# Substitutions in a nanobody modelled against an alphaproteobacterial membrane-binding protein

Target, a membrane-binding protein from Alphaproteobacteria (possibly a single domain): MNRLTPILLTTLLCLTSSIALGETVSTSDLEKRSGIIYKKKSNIPFTGSVKGSSVDGYFFKKTYKNGQVAGPYESYHKNGQLWFRGSFKNGKYEGRWESYYSDGRLNHQYTGTYKNGEKISD

Starting nanobody (numbered sequentially, as is the target): QVKLEESGGGSVQAGGSLRLSCAASGHTDRITFMGWFRQVPGKEREGVARIMVGGGNTWYADSVRDRFTISQDNAKNTVYLQMNSLKLEDTAIYYCTLTDLVDDRWPGSDGVWGQGTQVTVSS

Predicted starting complex, target first:
Amino acid sequence: MNRLTPILLTTLLCLTSSIALGETVSTSDLEKRSGIIYKKKSNIPFTGSVKGSSVDGYFFKKTYKNGQVAGPYESYHKNGQLWFRGSFKNGKYEGRWESYYSDGRLNHQYTGTYKNGEKISD
Amino acid sequence: QVKLEESGGGSVQAGGSLRLSCAASGHTDRITFMGWFRQVPGKEREGVARIMVGGGNTWYADSVRDRFTISQDNAKNTVYLQMNSLKLEDTAIYYCTLTDLVDDRWPGSDGVWGQGTQVTVSS
């Protein structure tokens, strides 16, 4: 019962807490320096997610690793319906992508498998 | 690289119509948006209309909704902006843009931009 140890548990919690790599911020919290994304007032390239909206009003969540877009992406029509879901690798579309119209129908043109930024199959 | 060729600007009386065209050279199978921003001298650029190429999804600024229609001809890699019921405040330089999801903080800001075409509406 007194075994793994407040210290070990504290260490795991500290590690998971310092893995605030999954934090989610707004676009206004970020800035770009020499092509790399940072949190304002930080010199460490950003790792985490950004929630925001574009100038044309759609909503998105985008993931960065070490200041480059990488990992999960989702965006939504103004009515909340899923628009795009997929992932990036090294700033490029990679893997399975799904796209939908605002009424929920699948958009076959953009839905498919991507490699190195290009659609290679449906 | 993708290049944009704009046409269709000009002068028209208020209430009139114009049609802008933007042709893209350099085809791609990636997710692509095309559309227009406009700029009145001394003011920031503002988005006007955008279309998802091939997908047909459109967006319009509130100030042009129901008066402007964006459309596409995929065989020519061209998008069109039909501008009806033009008003004095529609006078601006109209810039065609092409972008994707990588830079969706500012669609069109880091994308490809045309040279701009003047639209002038007079009373």

All structures and binding outcomes below were computed rather than measured.

Candidate 1. Following p.Asp100Leu, the binder was predicted to bind far more weakly than the starting design. Asp100, in CDR3, had rested against target Tyr93. With leucine, no reliable pose emerged, so the contacts could not explain the loss.

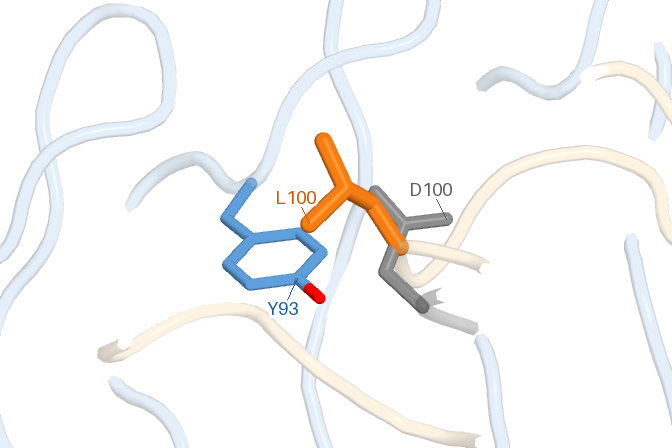
Binder p.Asp100Leu beside target Tyr93, with the old side chain gray, the new one orange and target residues blue. These views use one predicted model apiece and draw its polar contacts as dashes; the description keeps to bonds found in a majority of the models.

Candidate 2. For predicted binding, p.Leu101Ile was harmful. Leu101, in CDR3, had lain against target Tyr73, Phe84, Tyr93 and Trp97, with a backbone hydrogen bond to Tyr93. The variant could not be placed confidently. Isoleucine branches closer to the backbone and may have fitted this aromatic patch poorly.

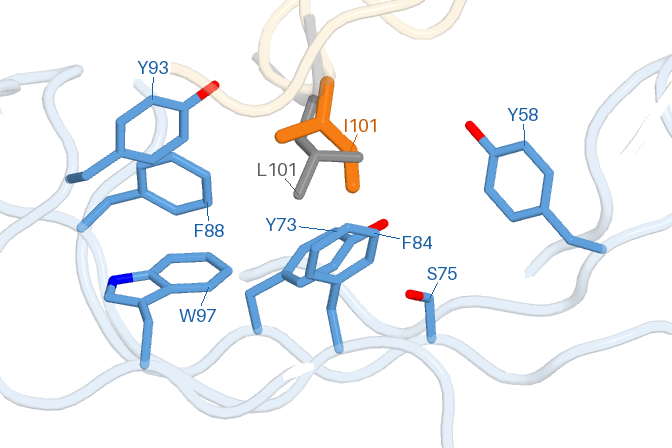
Binder p.Leu101Ile with target Tyr73, Phe84, Tyr93, Trp97 and neighbours.

Candidate 3. With p.Arg105Glu, predicted affinity rose. In CDR3, Arg105 had touched target Thr27, whereas glutamate lay against Phe60 and formed a salt bridge with Lys62. A negative charge plausibly suited the vicinity of that lysine. This candidate became the running best.

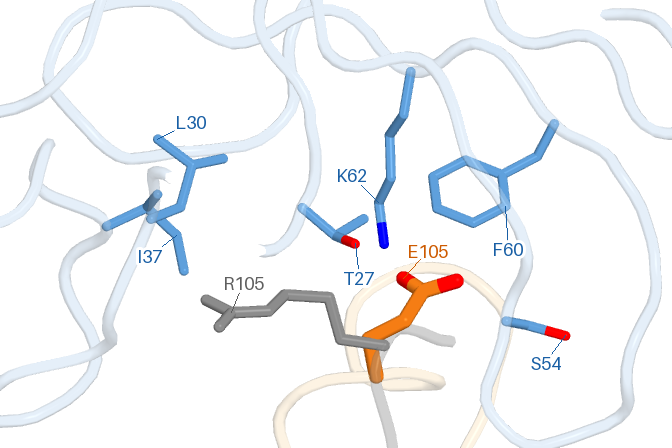
Binder p.Arg105Glu with target Thr27, Phe60, Lys62 and neighbours.

Candidate 4. The pair p.Met52Lys + p.Asp104Trp was expected to weaken the complex greatly. Met52, in CDR2, had packed against target Trp83, Phe84 and Tyr110, while Asp104, in CDR3, had only grazed Ser54 and Lys62. No dependable pose was obtained, and the effects of added charge and added bulk could not be separated.

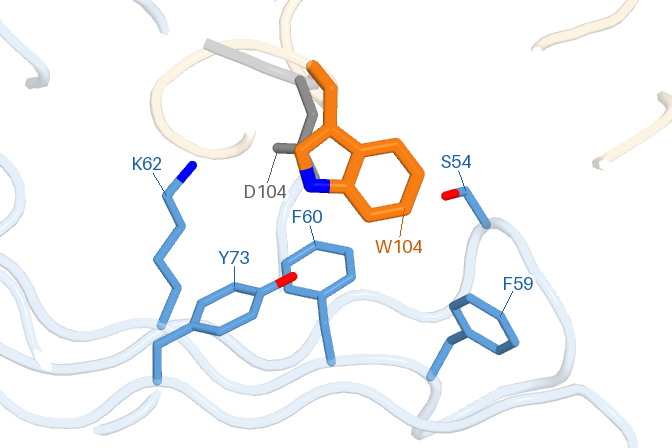
Binder p.Asp104Trp with target Ser54, Phe60, Lys62 and neighbours.

Candidate 5. For p.Arg30Leu + p.Phe33Arg, both in CDR1, the prediction was an improvement over the running best. Arg30 had formed a salt bridge with target Glu118; leucine instead nestled against Phe84, Tyr93, Trp97, Tyr110 and Tyr114. Position 33 exchanged packing on target Trp83 for a salt bridge with Asp56 and a hydrogen bond to Tyr58.

The pose shifted: binder Ile31 left target Phe84, Tyr93 and Tyr110, Thr32 reached Trp83, and Met52 gained Asp56 and Tyr58. Both new side chains appeared chemically matched to their surroundings, although neither could be credited alone. Both were carried forward.

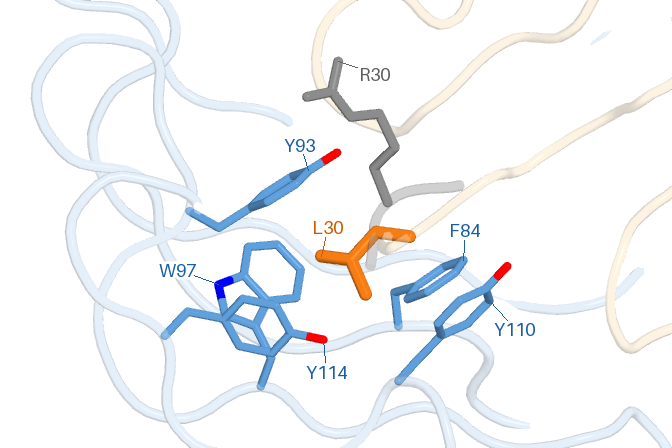
Binder p.Arg30Leu with target Phe84, Tyr93, Trp97, Tyr110 and Tyr114, the old binder superimposed on the new pose.

Candidate 6. The p.Asp29Gly variant gained predicted affinity. Asp29, in CDR1, had contacted target Tyr114, while glycine only brushed Tyr93 and Tyr110. Nearby, binder Ile31 acquired a backbone hydrogen bond to target Tyr110, suggesting that a smaller, more flexible residue let the loop settle. This became the running best.

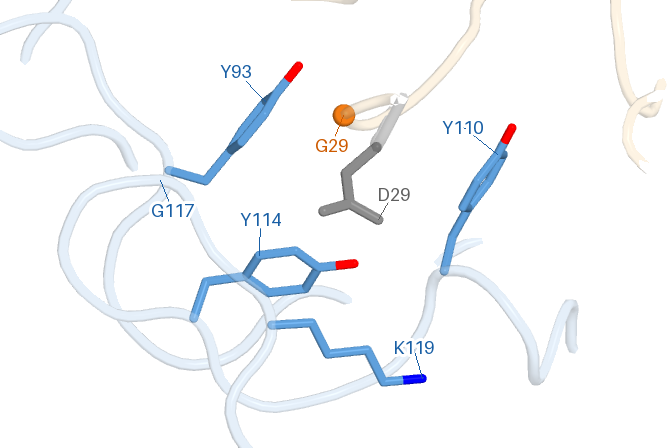
Binder p.Asp29Gly with target Tyr93, Tyr110, Tyr114 and neighbours.

Candidate 7. Following p.Met52Phe, modelled binding was weaker. Like methionine, phenylalanine contacted target Asp56, Tyr58 and Trp83, and binder Gly55 added a backbone hydrogen bond to target Ser102. These contacts did not account for the decline, though the rigid ring may have fitted less well.

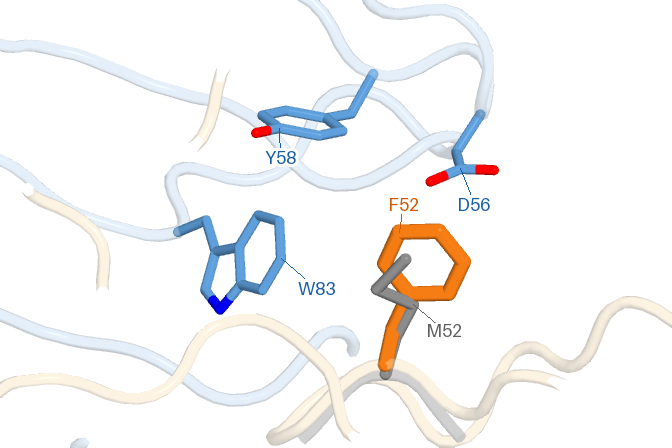
Binder p.Met52Phe with target Asp56, Tyr58 and Trp83.

Candidate 8. For computed binding, p.Leu30Val was detrimental. Valine retained target Phe84, Tyr93 and Tyr110, along with leucine's backbone hydrogen bond to Tyr93, but no longer reached Trp97 or Tyr114. Although binder Asp100 gained contact with target Tyr93, the shorter side chain probably underfilled the aromatic patch.

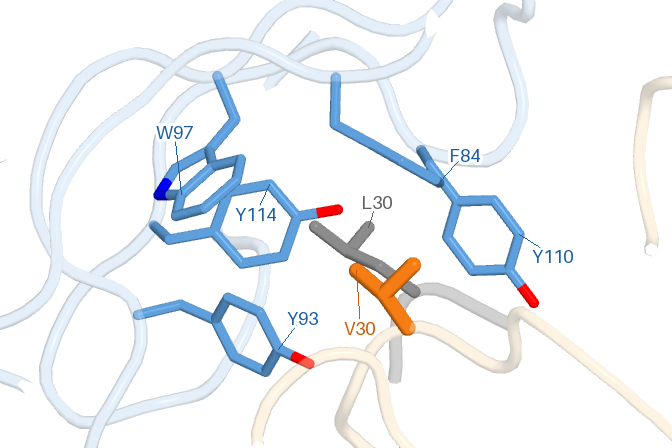
Binder p.Leu30Val with target Phe84, Tyr93, Trp97, Tyr110 and Tyr114.

Candidate 9. With p.Asn57Gly, predicted affinity held roughly steady. Asn57, in CDR2, had leaned on target Lys78, whereas glycine had no persistent partner. Binder Gly55 gained a backbone hydrogen bond to target Ser102, and binder Pro107 met target Val55. The Lys78 contact seemed dispensable or compensated, and the running best was unchanged.

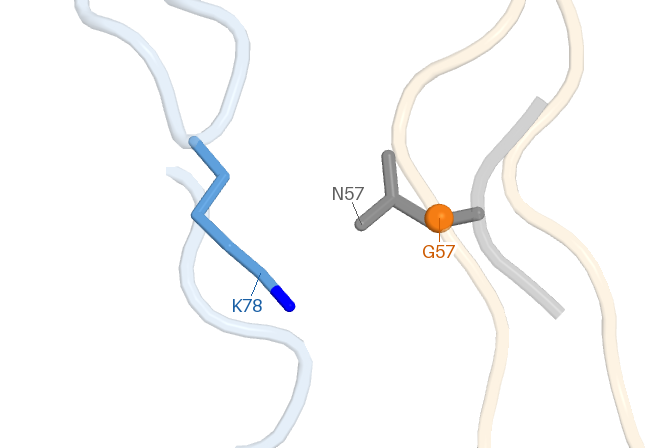
Binder p.Asn57Gly beside target Lys78.

Candidate 10. The substitution p.Leu101Met was expected to weaken the complex. Methionine preserved leucine's aromatic partners and backbone hydrogen bond, and also reached target Phe88. The wider reach left the decline unexplained; leucine's particular shape may have mattered more.

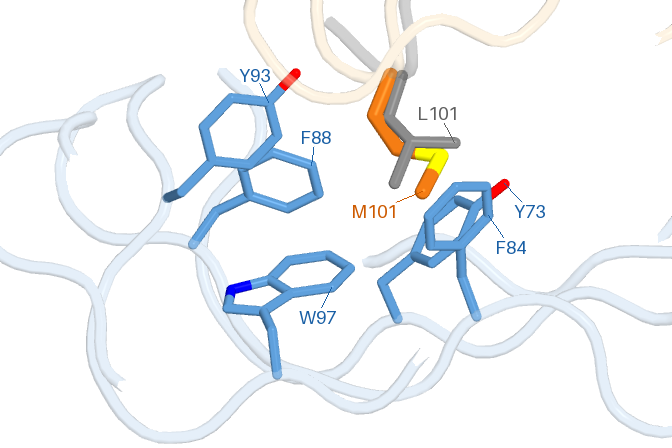
Binder p.Leu101Met with target Tyr73, Phe84, Phe88, Tyr93 and Trp97.

Candidate 11. For p.Leu30Ile + p.Gly55Asp, the prediction was a decline from the running best. Isoleucine kept leucine's contacts except target Tyr114. In CDR2, Gly55 had skimmed target His77 and Ser102, whereas aspartate packed against and hydrogen-bonded to Tyr58.

Binder Thr28 and Asp100 gained target Glu118 and Tyr93, respectively. However, CDR2 lost its hydrogen bonds from Val53 to target Trp83 and from Gly54 to target Ser102, as well as the Lys78 contact. Either substitution could have been responsible.

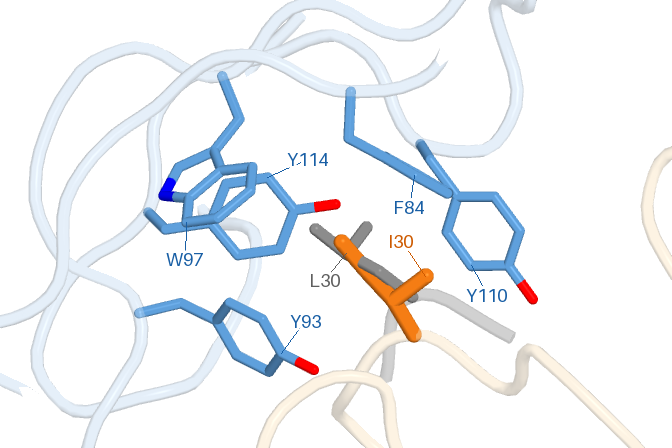
Binder p.Leu30Ile with target Phe84, Tyr93, Trp97, Tyr110 and Tyr114.

Candidate 12. The p.Leu30Tyr + p.Leu101Arg variant lost predicted affinity. It adopted a different pose, in which both positions gave up most of their aromatic packing and their backbone hydrogen bonds to target Tyr93. Tyr30 lay against target Tyr114 and Lys119, and Arg101 scarcely met Val69, Gly91 and Tyr93. Bulk, charge or both may have been poorly accommodated.

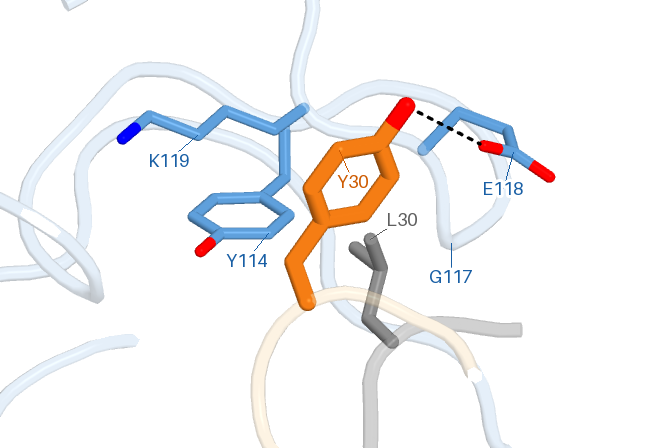
Binder p.Leu30Tyr with target Tyr114, Gly117, Glu118 and Lys119, the old binder superimposed on the new pose.

Candidate 13. Following p.Leu30Glu + p.Arg33Ile, predicted binding was much weaker. Glu30 touched only target Tyr114 and Glu118, and Ile33, unable to form the Asp56 salt bridge, found no stable partner. The pose shifted, returning binder Ile31 to target Phe84 and Tyr93, and Met52 to Phe84. Binder Ile31, Thr32 and Met52 lost their respective links to target Tyr110, Trp83 and Asp56. Hydrophobic packing and charge pairing were removed together, so their shares remained unknown.

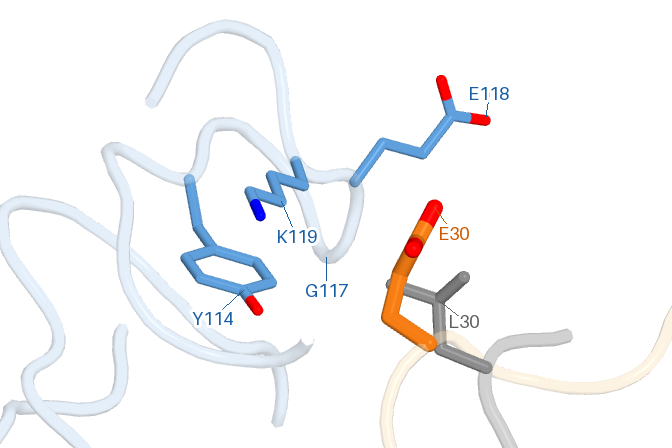
Binder p.Leu30Glu with target Tyr114, Gly117, Glu118 and Lys119, the old binder superimposed on the new pose.

Candidate 14. For modelled binding, p.Met52Arg was unfavorable. Arginine kept methionine's contacts with target Asp56, Tyr58 and Trp83 without forming a salt bridge, and binder Asn57 lost target Lys78. As with phenylalanine, the cause was unclear, but a larger side chain brought no advantage.

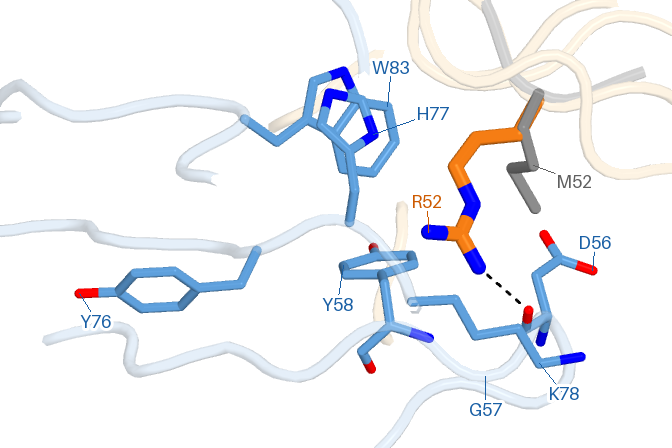
Binder p.Met52Arg with target Asp56, Tyr58, Lys78, Trp83 and neighbours.

Candidate 15. With p.Arg33Lys + p.Gly54Tyr, predicted affinity fell sharply. Despite its positive charge, lysine lost the salt bridge and made only glancing contact with target Asp56 and Tyr58. In CDR2, Tyr54 traded glycine's backbone hydrogen bond to target Ser102 for packing on Tyr101 and Tyr110 and a hydrogen bond to Gln109. Binder Asn57 also left target Lys78. The new contacts apparently did not compensate, though neither substitution was tested alone.

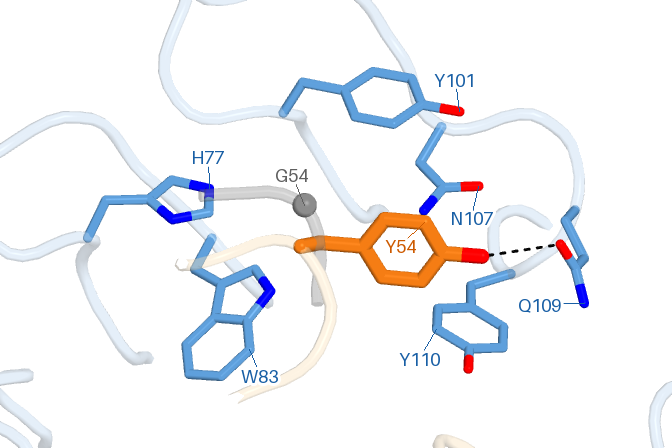
Binder p.Gly54Tyr with target Tyr101, Gln109, Tyr110 and neighbours.

Candidate 16. The reversion p.Leu30Arg was expected to weaken the complex greatly. Arginine withdrew from the aromatic patch, merely brushing target Tyr110 and Gly117. The pose shifted, and binder Ile31 took over target Phe84 and Tyr93, including a backbone hydrogen bond to the latter. Its bond to Tyr110 disappeared, as did the contacts of binder Thr32 with target Trp83 and Met52 with Asp56. This single change isolated the importance of Leu30, which probably anchored the pose.

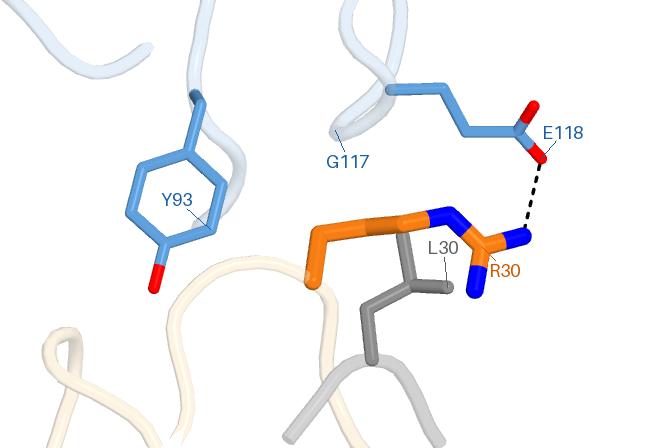
Binder p.Leu30Arg with target Tyr93, Gly117 and Glu118, the old binder superimposed on the new pose.

The best design overall was candidate 6, carrying p.Asp29Gly + p.Arg30Leu + p.Phe33Arg + p.Arg105Glu. It was predicted to bind far better than the starting design, with a confidently modelled interface.

Final sequence: QVKLEESGGGSVQAGGSLRLSCAASGHTGLITRMGWFRQVPGKEREGVARIMVGGGNTWYADSVRDRFTISQDNAKNTVYLQMNSLKLEDTAIYYCTLTDLVDDEWPGSDGVWGQGTQVTVSS

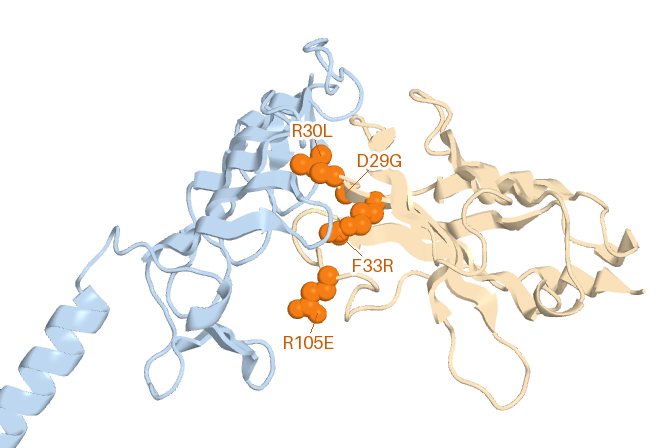
The final complex, with the target pale blue, the binder pale orange and side chains differing from the start as orange spheres.

The predictions favored leucines at binder positions 30 and 101, sharing target Phe84, Tyr93 and Trp97, each with a backbone hydrogen bond to Tyr93. Leu30 extended to target Tyr110 and Tyr114, and Leu101 to Tyr73. Alongside them, the favored design had arginines at 33 and 50 paired with target Asp56, and methionine at 52 against Tyr58 and Trp83. Glycine was preferred at 29 and glutamate at 105, although the Glu105 salt bridge was absent from the final model. Position 57 tolerated glycine.

The predictions argued against valine or arginine at 30, isoleucine or methionine at 101, phenylalanine or arginine at 52, and leucine at 100. With less certainty, because these changes came in pairs, they also discouraged replacing Arg33 or enlarging Gly54 and Gly55, where CDR2 met the target through its backbone.